The target is the fatty acid-binding protein DegV from Eubacteriales.

Target sequence: MFKVIGDSSTDVDQAFQEKYPVTIVPFKLMIDGNEYVDDASLDVDHFISDMKKSENTPKSACPSPNDFLAHFEGDDDEIFIVTISSKLSGTYNSAMLAKNIYDSENPAKKLIHIFDSLGAAAGETLIARKIYEFKNLGYSTEKLIEQMTDFINDMRVIFISESLDNLIKNGRISKWKGLIASTLNILPIMGSDGHGEIKLIEKVRNTNKAYSRLIEIMQQELIKNGKKIVAITHVGNPERANQIEEEISKMDCVEEIVNVKCAGLSSLYADKKGIIVAF

Starting minibinder: ESPEERKQAKEMYELTLGFLKRMRAILRDYLPQDPNPEPVKERLVKTEAALVEIQRKEGKLTLAEARAVNKEVLRTVKNFFKELEELKSQ

Co-folded model of the target and the binder:
């Protein structure tokens, strides 16, 4: 038996959870000293409304080691954990401490492995989905870990947002701040740099052109690498998410598309009309 | 004093050093977000001091000593995050 755990940057909905169960360990989100737990009970639209009303930058705190430890008990022999990039958050370190505490108290009882996603949001969703694919193929634990590590190193996470303010103010894209700010009337396409940080991929002046350009980038890379599964997560932007899904579904290599709403943490950082894709 | 015990002591030392480095990283991540940062600030100072102290002991701990230090660090990590959660619930 095995269990998949993700931090709450892993965007999932009920339909995904019915096929591919993921135990979510929540971030804590803060606006003006008020705390929101990013679990299934969070009213994400209400959280976004509160965020818009505040003049202060929303903050987040990663799960503690104890928050992860609470999910290690039970009959599962294997636990696979997916975390937001270790370059963006302390979550990976928190999960690793939980594993080390558990293993020290329970030697050789379970195999617990943490995948640093080197990404976020749709990237974590995709990794969770791939764990189930590899298990369905009958991979041994060692083969699953090896193949997942290779997959993560080849995975792309790309996003567009109408506001990058929370990422900038929280120091997640500091080295790109000046380049973005120096160009008026742009909608930047951002993405993973392959090492767990966020980089600017392209500056585009028009919203429609930015989404067309995103779709072109996806088409080129999906064909080049023969990618079969695409994850799309969005912040109140189903029209653009569905547009991307429609265009990408036309490609012969694409066998599955996951299209879900962002949870609280992803919504905090992807902000207004955010779209995150991974493949 | 066996060679095996020295190897195990070194492994336990490296594990404990890793715990403290990860604790430091988590506390640094928490500090900008915490509306009441003093417990986190205090623990960060203690964690940095513990890092200095454990590094001075590289190669100097018996297996029994390395295990004792490791056990205390694990207990400290668990207790701190439990106490922090209790403070936030007040």
């Amino acid at each position: 038996m095995f269990k998949v755990i993700g931090d709450s940057s892993t965007d999932v909905d009920q339909a995904f959870q019915e096929k591919y169960p993921v135990t979510i360990v929540p971030f804590k989100l803060m606006i003006d000293g008020n705390e929101y737990v990013d679990d299934a009970s969070l009213d994400v639209d209400h959280f976004i409304s509160d965020m818009k009303k505040s003049e202060n930058t929303p903050k987040s705190a990663c799960p503690s080691p104890n928050d992860f430890l609470a999910h290690f008990e039970g009959d599962d022999d294997e636990i696979f954990i997916v975390t937001i990039s270790s370059k963006l958050s302390g979550t990976y370190n928190s999960a690793m401490l939980a594993k080390n505490i558990y293993d020290s108290e329970n030697p050789a009882k379970k195999l617990i492995h943490i995948f640093d996603s080197l990404g976020a949001a749709a990237g974590e969703t995709l990794i969770a989905r791939k764990i189930y694919e590899f298990k369905n193929l009958g991979y041994s634990t060692e083969k699953l870990i090896e193949q997942m590590t290779d997959f993560i190193n080849d995975m792309r996470v790309i996003f567009i947002s109408e506001s990058l303010d929370n990422l900038i103010k929280n120091g997640r894209i500091s080295k790109w701040k000046g380049l973005i700010a120096s160009t008026l009337n742009i909608l930047p396409i951002m993405g993973s740099d392959g090492h767990g940080e966020i980089k600017l991929i392209e500056k585009v002046r028009n919203t429609n052109k930015a989404y067309s350009r995103l779709i072109e980038i996806m088409q080129q890379e999906l064909i080049k690498n023969g990618k079969k599964i695409v994850a799309i997560t969005h912040v109140g932007n189903p029209e653009r998410a569905n547009q991307i899904e429609e265009e990408i579904s036309k490609m012969d290599c694409v066998e599955e598309i996951v299209n879900v709403k962002c949870a609280g943490l992803s919504s905090l950082y992807a902000d207004k009309k955010g779209i995150i894709v991974a493949f | 004093e066996s060679p095996e015990e020295r190897k195990q002591a070194k492994e336990m030392y490296e594990l404990t050093l890793g715990f403290l480095k990860r604790m430091r990283a988590i506390l640094r991540d928490y500090l900008p977000q915490d509306p009441n940062p003093e417990p986190v600030k205090e623990r960060l100072v203690k964690t940095e001091a513990a890092l200095v102290e454990i590094q001075r002991k590289e190669g100097k701990l018996t297996l029994a000593e390395a295990r004792a230090v490791n056990k205390e660090v694990l207990r400290t990590v668990k207790n701190f995050f439990k106490e922090l959660e209790e403070l936030k619930s007040q």

All structures and binding changes here are computed predictions, not laboratory measurements.

Q: What does F19→W, in the binder's first helix, do to the starting design?

A: Computed binding drops sharply. F19 rests against target L97 and N100, but with tryptophan the model cannot place the binder reliably. The larger ring may not fit. The start remains the current lead.

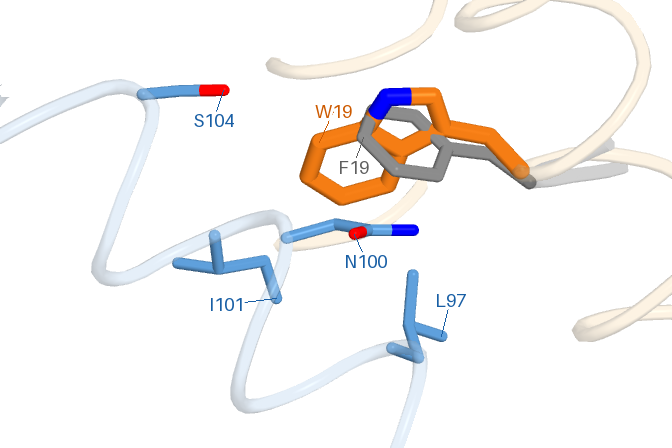
F19→W near target L97, N100, I101 and S104, with the old side chain gray, the new one orange and target residues blue. These views use one predicted model apiece and draw its polar contacts as dashes; the text goes by what most predictions agree on, which may be fewer bonds.

Q: How about I26→N, further along that helix?

A: The design is less likely to bind, by the model. I26 lies against target P65, N93, S94 and L97, while the variant has no dependable pose. A polar amide probably suits this partly nonpolar patch poorly.

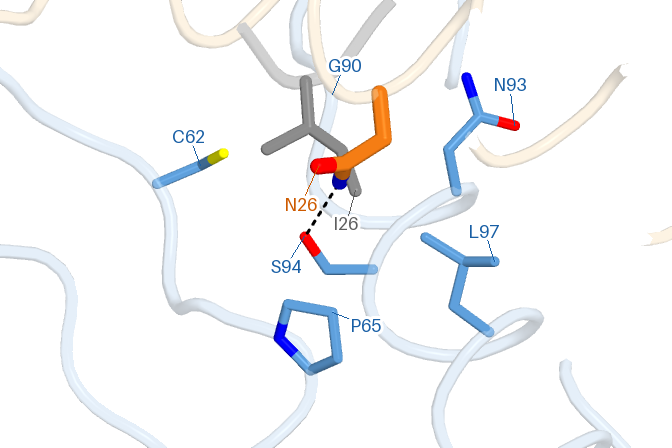
I26→N among target P65, N93, S94 and L97.

Q: What if I26→Y/D29→N/Q33→L/V77→I changes the first and third helices together?

A: Computed binding goes down. In the lead, D29 meets target G90, Q33 hydrogen-bonds to the backbone of target S60, and V77 grazes target L97 and I101. The variant's placement is uncertain, so we cannot trace the loss to these positions or to Y26.

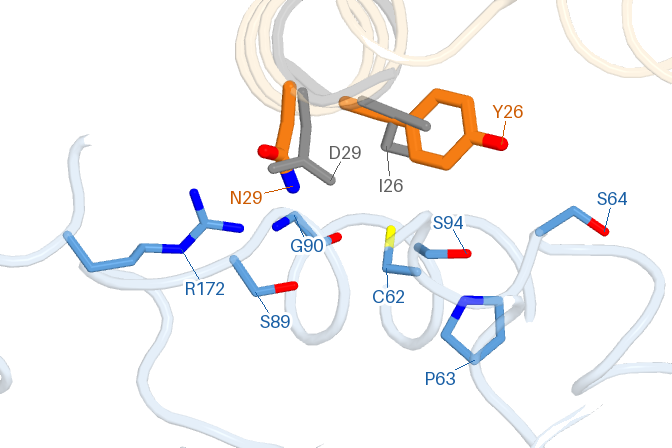
I26→Y/D29→N near target C62, G90, S94 and R172.

Q: What follows from F81→I, in the third helix?

A: Computed binding holds about level. F81 touches target P65; isoleucine keeps that contact and adds target N66, while binder Y30 loses its packing against target C62. An aromatic ring seems dispensable at 81. The current lead stays.

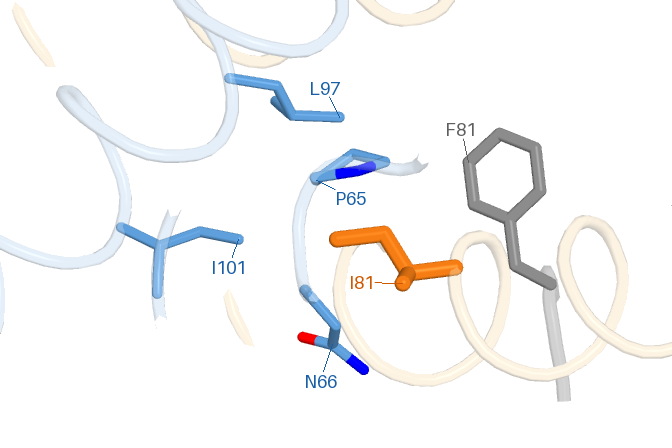
F81→I near target P65 and N66, with the old binder laid onto the new pose.

Q: And F81→Y at the same position?

A: Down goes computed binding. Where phenylalanine sits against target P65, tyrosine leaves the model unsure of the pose. Since isoleucine is tolerated, the added hydroxyl may be unwelcome at a nonpolar contact.

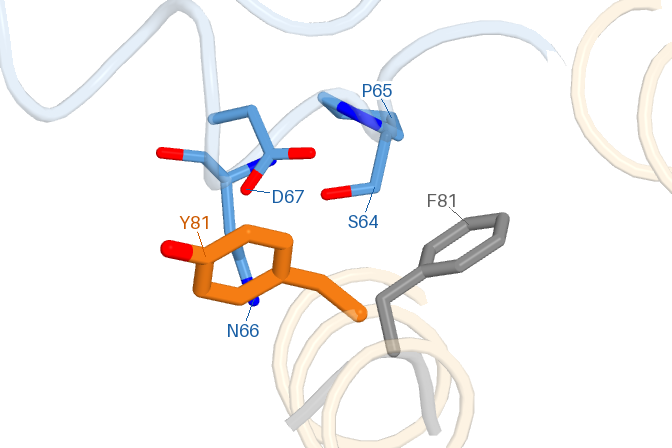
F81→Y near target S64, P65, N66 and D67, with the variant laid onto the earlier design's pose.

Q: Back in the first helix, what does I26→V do?

A: Computed binding rises sharply, and this becomes the current lead. Valine keeps target N93 and S94 but gives up P65 and L97, and binder M23 now reaches target L97. Changing the shape while staying nonpolar plausibly lets the helix settle more comfortably.

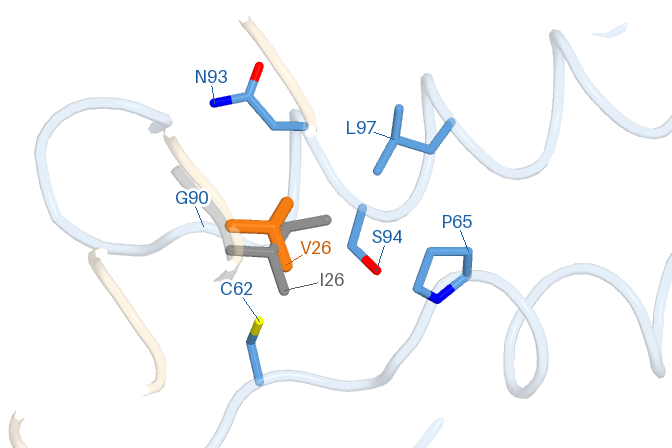
I26→V among target P65, N93, S94 and L97.

Q: With V26 in place, how does M23→F/P32→M/P37→D/K88→R fare?

A: By the model, it is more likely to bind, and all four mutations carry forward. In the first helix, F23 touches target L97 as methionine did, and M32 brushes target N170 and R172, where proline had no lasting partner. Loop position 37 and third-helix position 88 make no steady target contact before or after.

Binder L74 loses target I101, and binder E85 loses its salt bridge to target K28, so the contacts do not explain the gain. Replacing proline may steady the helix, but this step isolates no mutation.

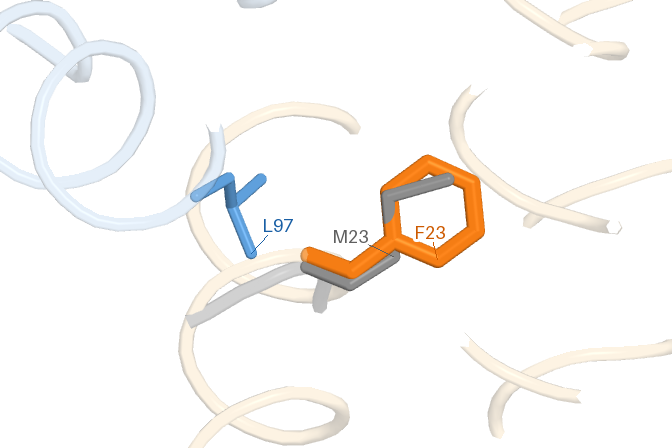
M23→F beside target L97.

Q: What happens with F19→S, in the first helix?

A: Computed binding goes up, and S19 joins the current lead. The ring lay across target L97, N100 and I101; serine instead hydrogen-bonds to N100. Binder A25 now meets target N93 and binder L74 meets target N100 and I101, although binder F23 leaves target L97. Together with the tryptophan result, this suggests that a small polar residue lets its neighbours approach.

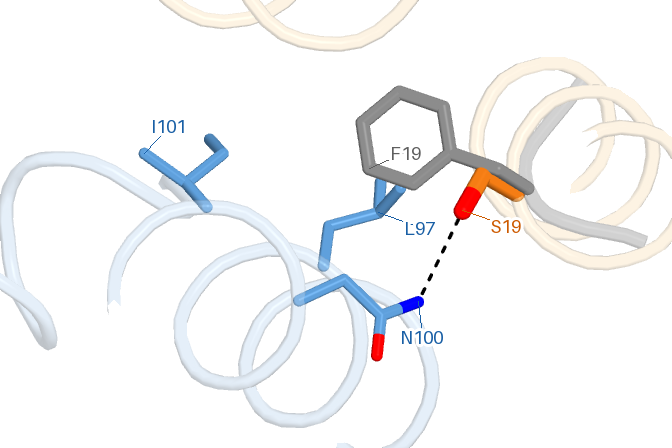
F19→S beside target L97, N100 and I101.

Q: Where does S19→V/R22→L/D29→S/K78→Q, across the first and third helices, take us?

A: To a design far less likely to bind, by the model. V19 and L22 still touch the target but lose the hydrogen bonds to its N100 and N93, respectively. D29 had a salt bridge to target R172 and a hydrogen bond to the backbone of target G90; serine only skims G90. Q78 lacks lysine's salt bridge to target E105. These polar losses probably matter, though their shares cannot be separated.

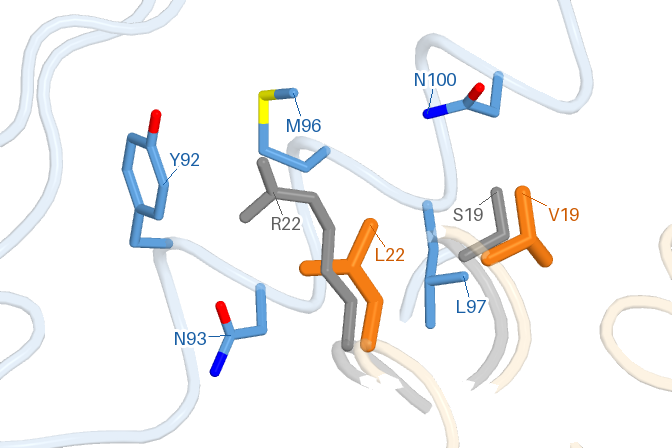
R22→L/S19→V near target N93, M96, L97 and N100.

Q: What about R22→N/A25→N/L74→M/F81→L, on the same two helices?

A: Computed binding falls steeply. R22 hydrogen-bonded to target N93 and lay along M96 and L97, whereas the shorter asparagine reaches only L97. Binder N25 still meets target N93, M74 trades target N100 for S104, and L81 keeps target P65 but loses S64. The binder shifts, and its D29 loses the hydrogen bond to target G90. Losing R22 is a suspect in this step and the previous one, but neither tests it alone.

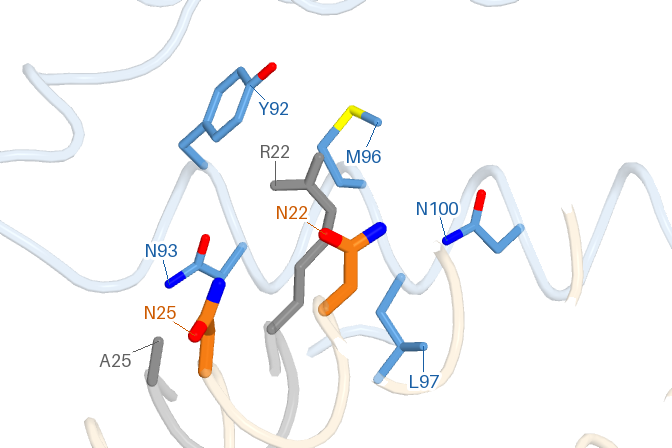
R22→N/A25→N near target Y92, N93, M96 and L97.

Q: How does K78→Y, in the third helix, compare with the lead?

A: Computed binding is about the same, so K78 stays. Tyrosine gives up target I101 and the E105 salt bridge for packing against target N66 and L69, while the backbone hydrogen bond to N66 persists. The new packing may offset the lost charge pair.

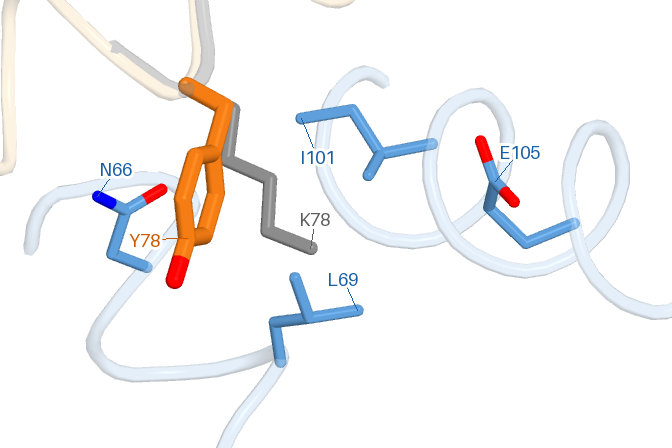
K78→Y among target N66, L69, I101 and E105.

Q: What comes of M32→D/V77→W/F81→N/E85→W, mostly in the third helix?

A: The model makes binding much less likely. D32 loses methionine's faint touch on target N170 and R172, and W77 loses valine's contact with target L97. N81 puts a polar amide against target P65, and W85 merely leans on target K28, where the lead's glutamate forms a salt bridge. Poorer nonpolar packing and the missing charge could both contribute.

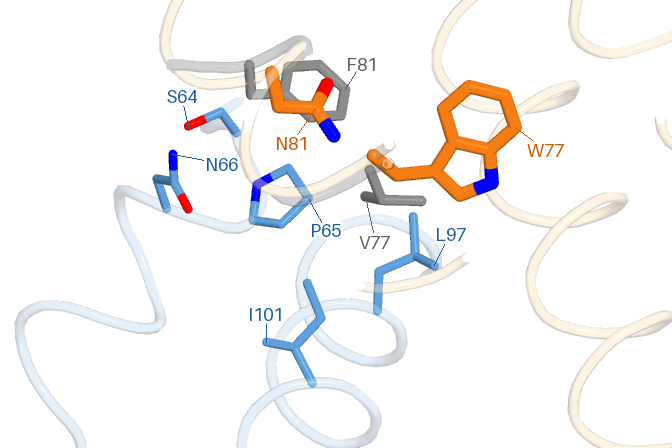
F81→N/V77→W near target S64, P65, L97 and I101.

Q: What would you expect from A25→H, in the first helix?

A: Computed binding hardly moves, and A25 stays. Histidine keeps alanine's contact with target N93 and adds a hydrogen bond to it. That bond may only repay the cost of stripping water from the polar groups.

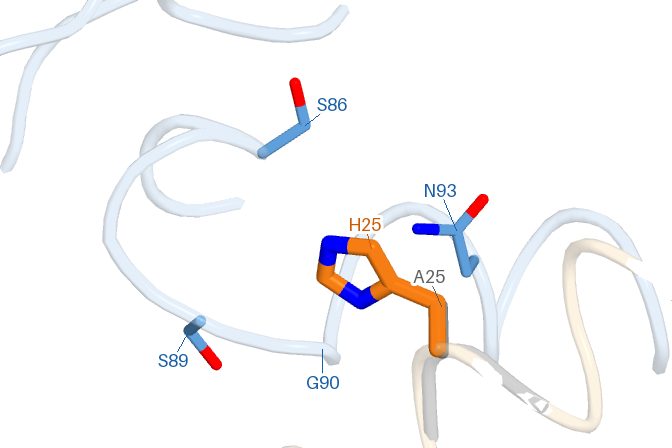
A25→H near target S86, S89, G90 and N93.

Q: And from Q33→Y, later in that helix?

A: There is little change in computed binding, so the lead keeps Q33. Tyrosine replaces the hydrogen bond to the target's S60 backbone with one to its E35, and spreads over target K28, L29, M30, K59, S60 and A61. Meanwhile binder D29 loses target S89 and its hydrogen bond to G90, perhaps cancelling the gain.

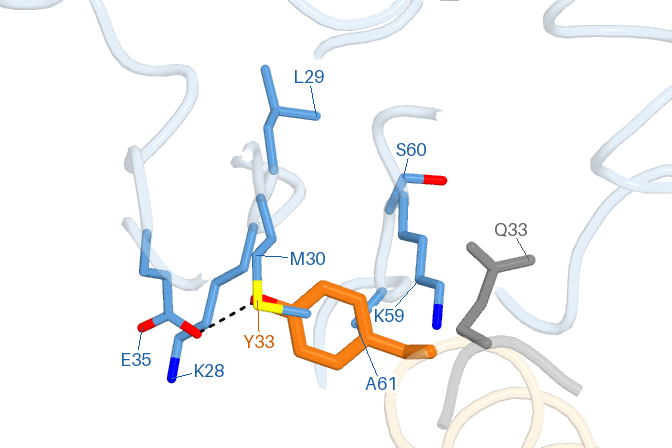
Q33→Y among target K28, M30, E35, K59 and S60.

Q: What does V26→L do in the first helix?

A: It leaves computed binding roughly unchanged, and V26 stays. Leucine keeps target S94 and exchanges N93 for P65 and G90. Because leucine is as large as isoleucine, valine's earlier advantage probably reflects shape more than size alone.

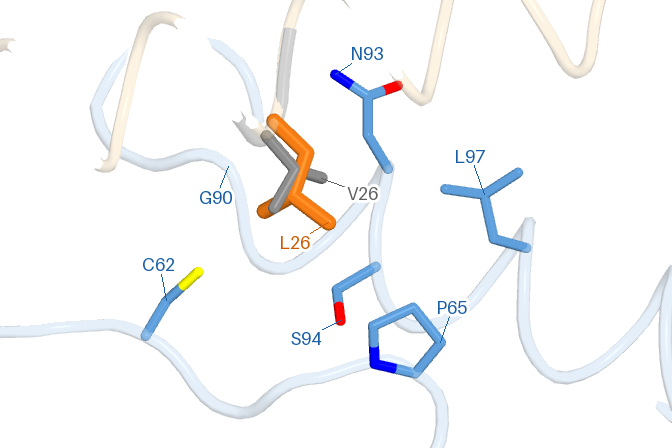
V26→L among target P65, G90, N93 and S94.

The best design of the series carries F19→S/M23→F/I26→V/P32→M/P37→D/K88→R. By the model, it has a confident interface and is far more likely to bind than the start.

Final sequence: ESPEERKQAKEMYELTLGSLKRFRAVLRDYLMQDPNDEPVKERLVKTEAALVEIQRKEGKLTLAEARAVNKEVLRTVKNFFKELEELRSQ

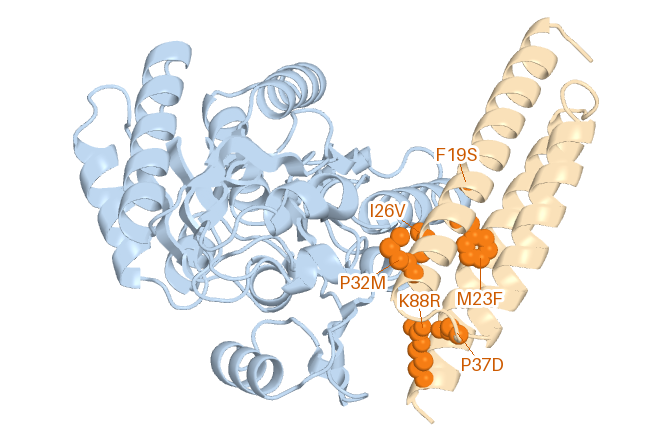
The final complex, with the target pale blue, the binder pale orange and side chains that differ from the start as orange spheres.

On the binder's first helix, the predictions favor valine or leucine at 26, against target S94, and a small hydrogen-bonding serine at 19, facing target N100. They also favor keeping R22 against target N93 and D29 against target G90 and R172, though that evidence comes from combined mutations. Binder Y30 and Q33 hydrogen-bond to the target backbone; 33 tolerates tyrosine and 25 tolerates histidine, without clear gain.

On the third helix, they favor phenylalanine or isoleucine at 81, against target P65, and accept lysine or tyrosine at 78. Nonpolar L74 and V77 cover target I101 and L97, and E85 pairs with target K28, although none of the three is tested alone. For predicted binding, avoid tryptophan at 19, asparagine or isoleucine at 26, tyrosine at 81, and removing several polar contacts at once.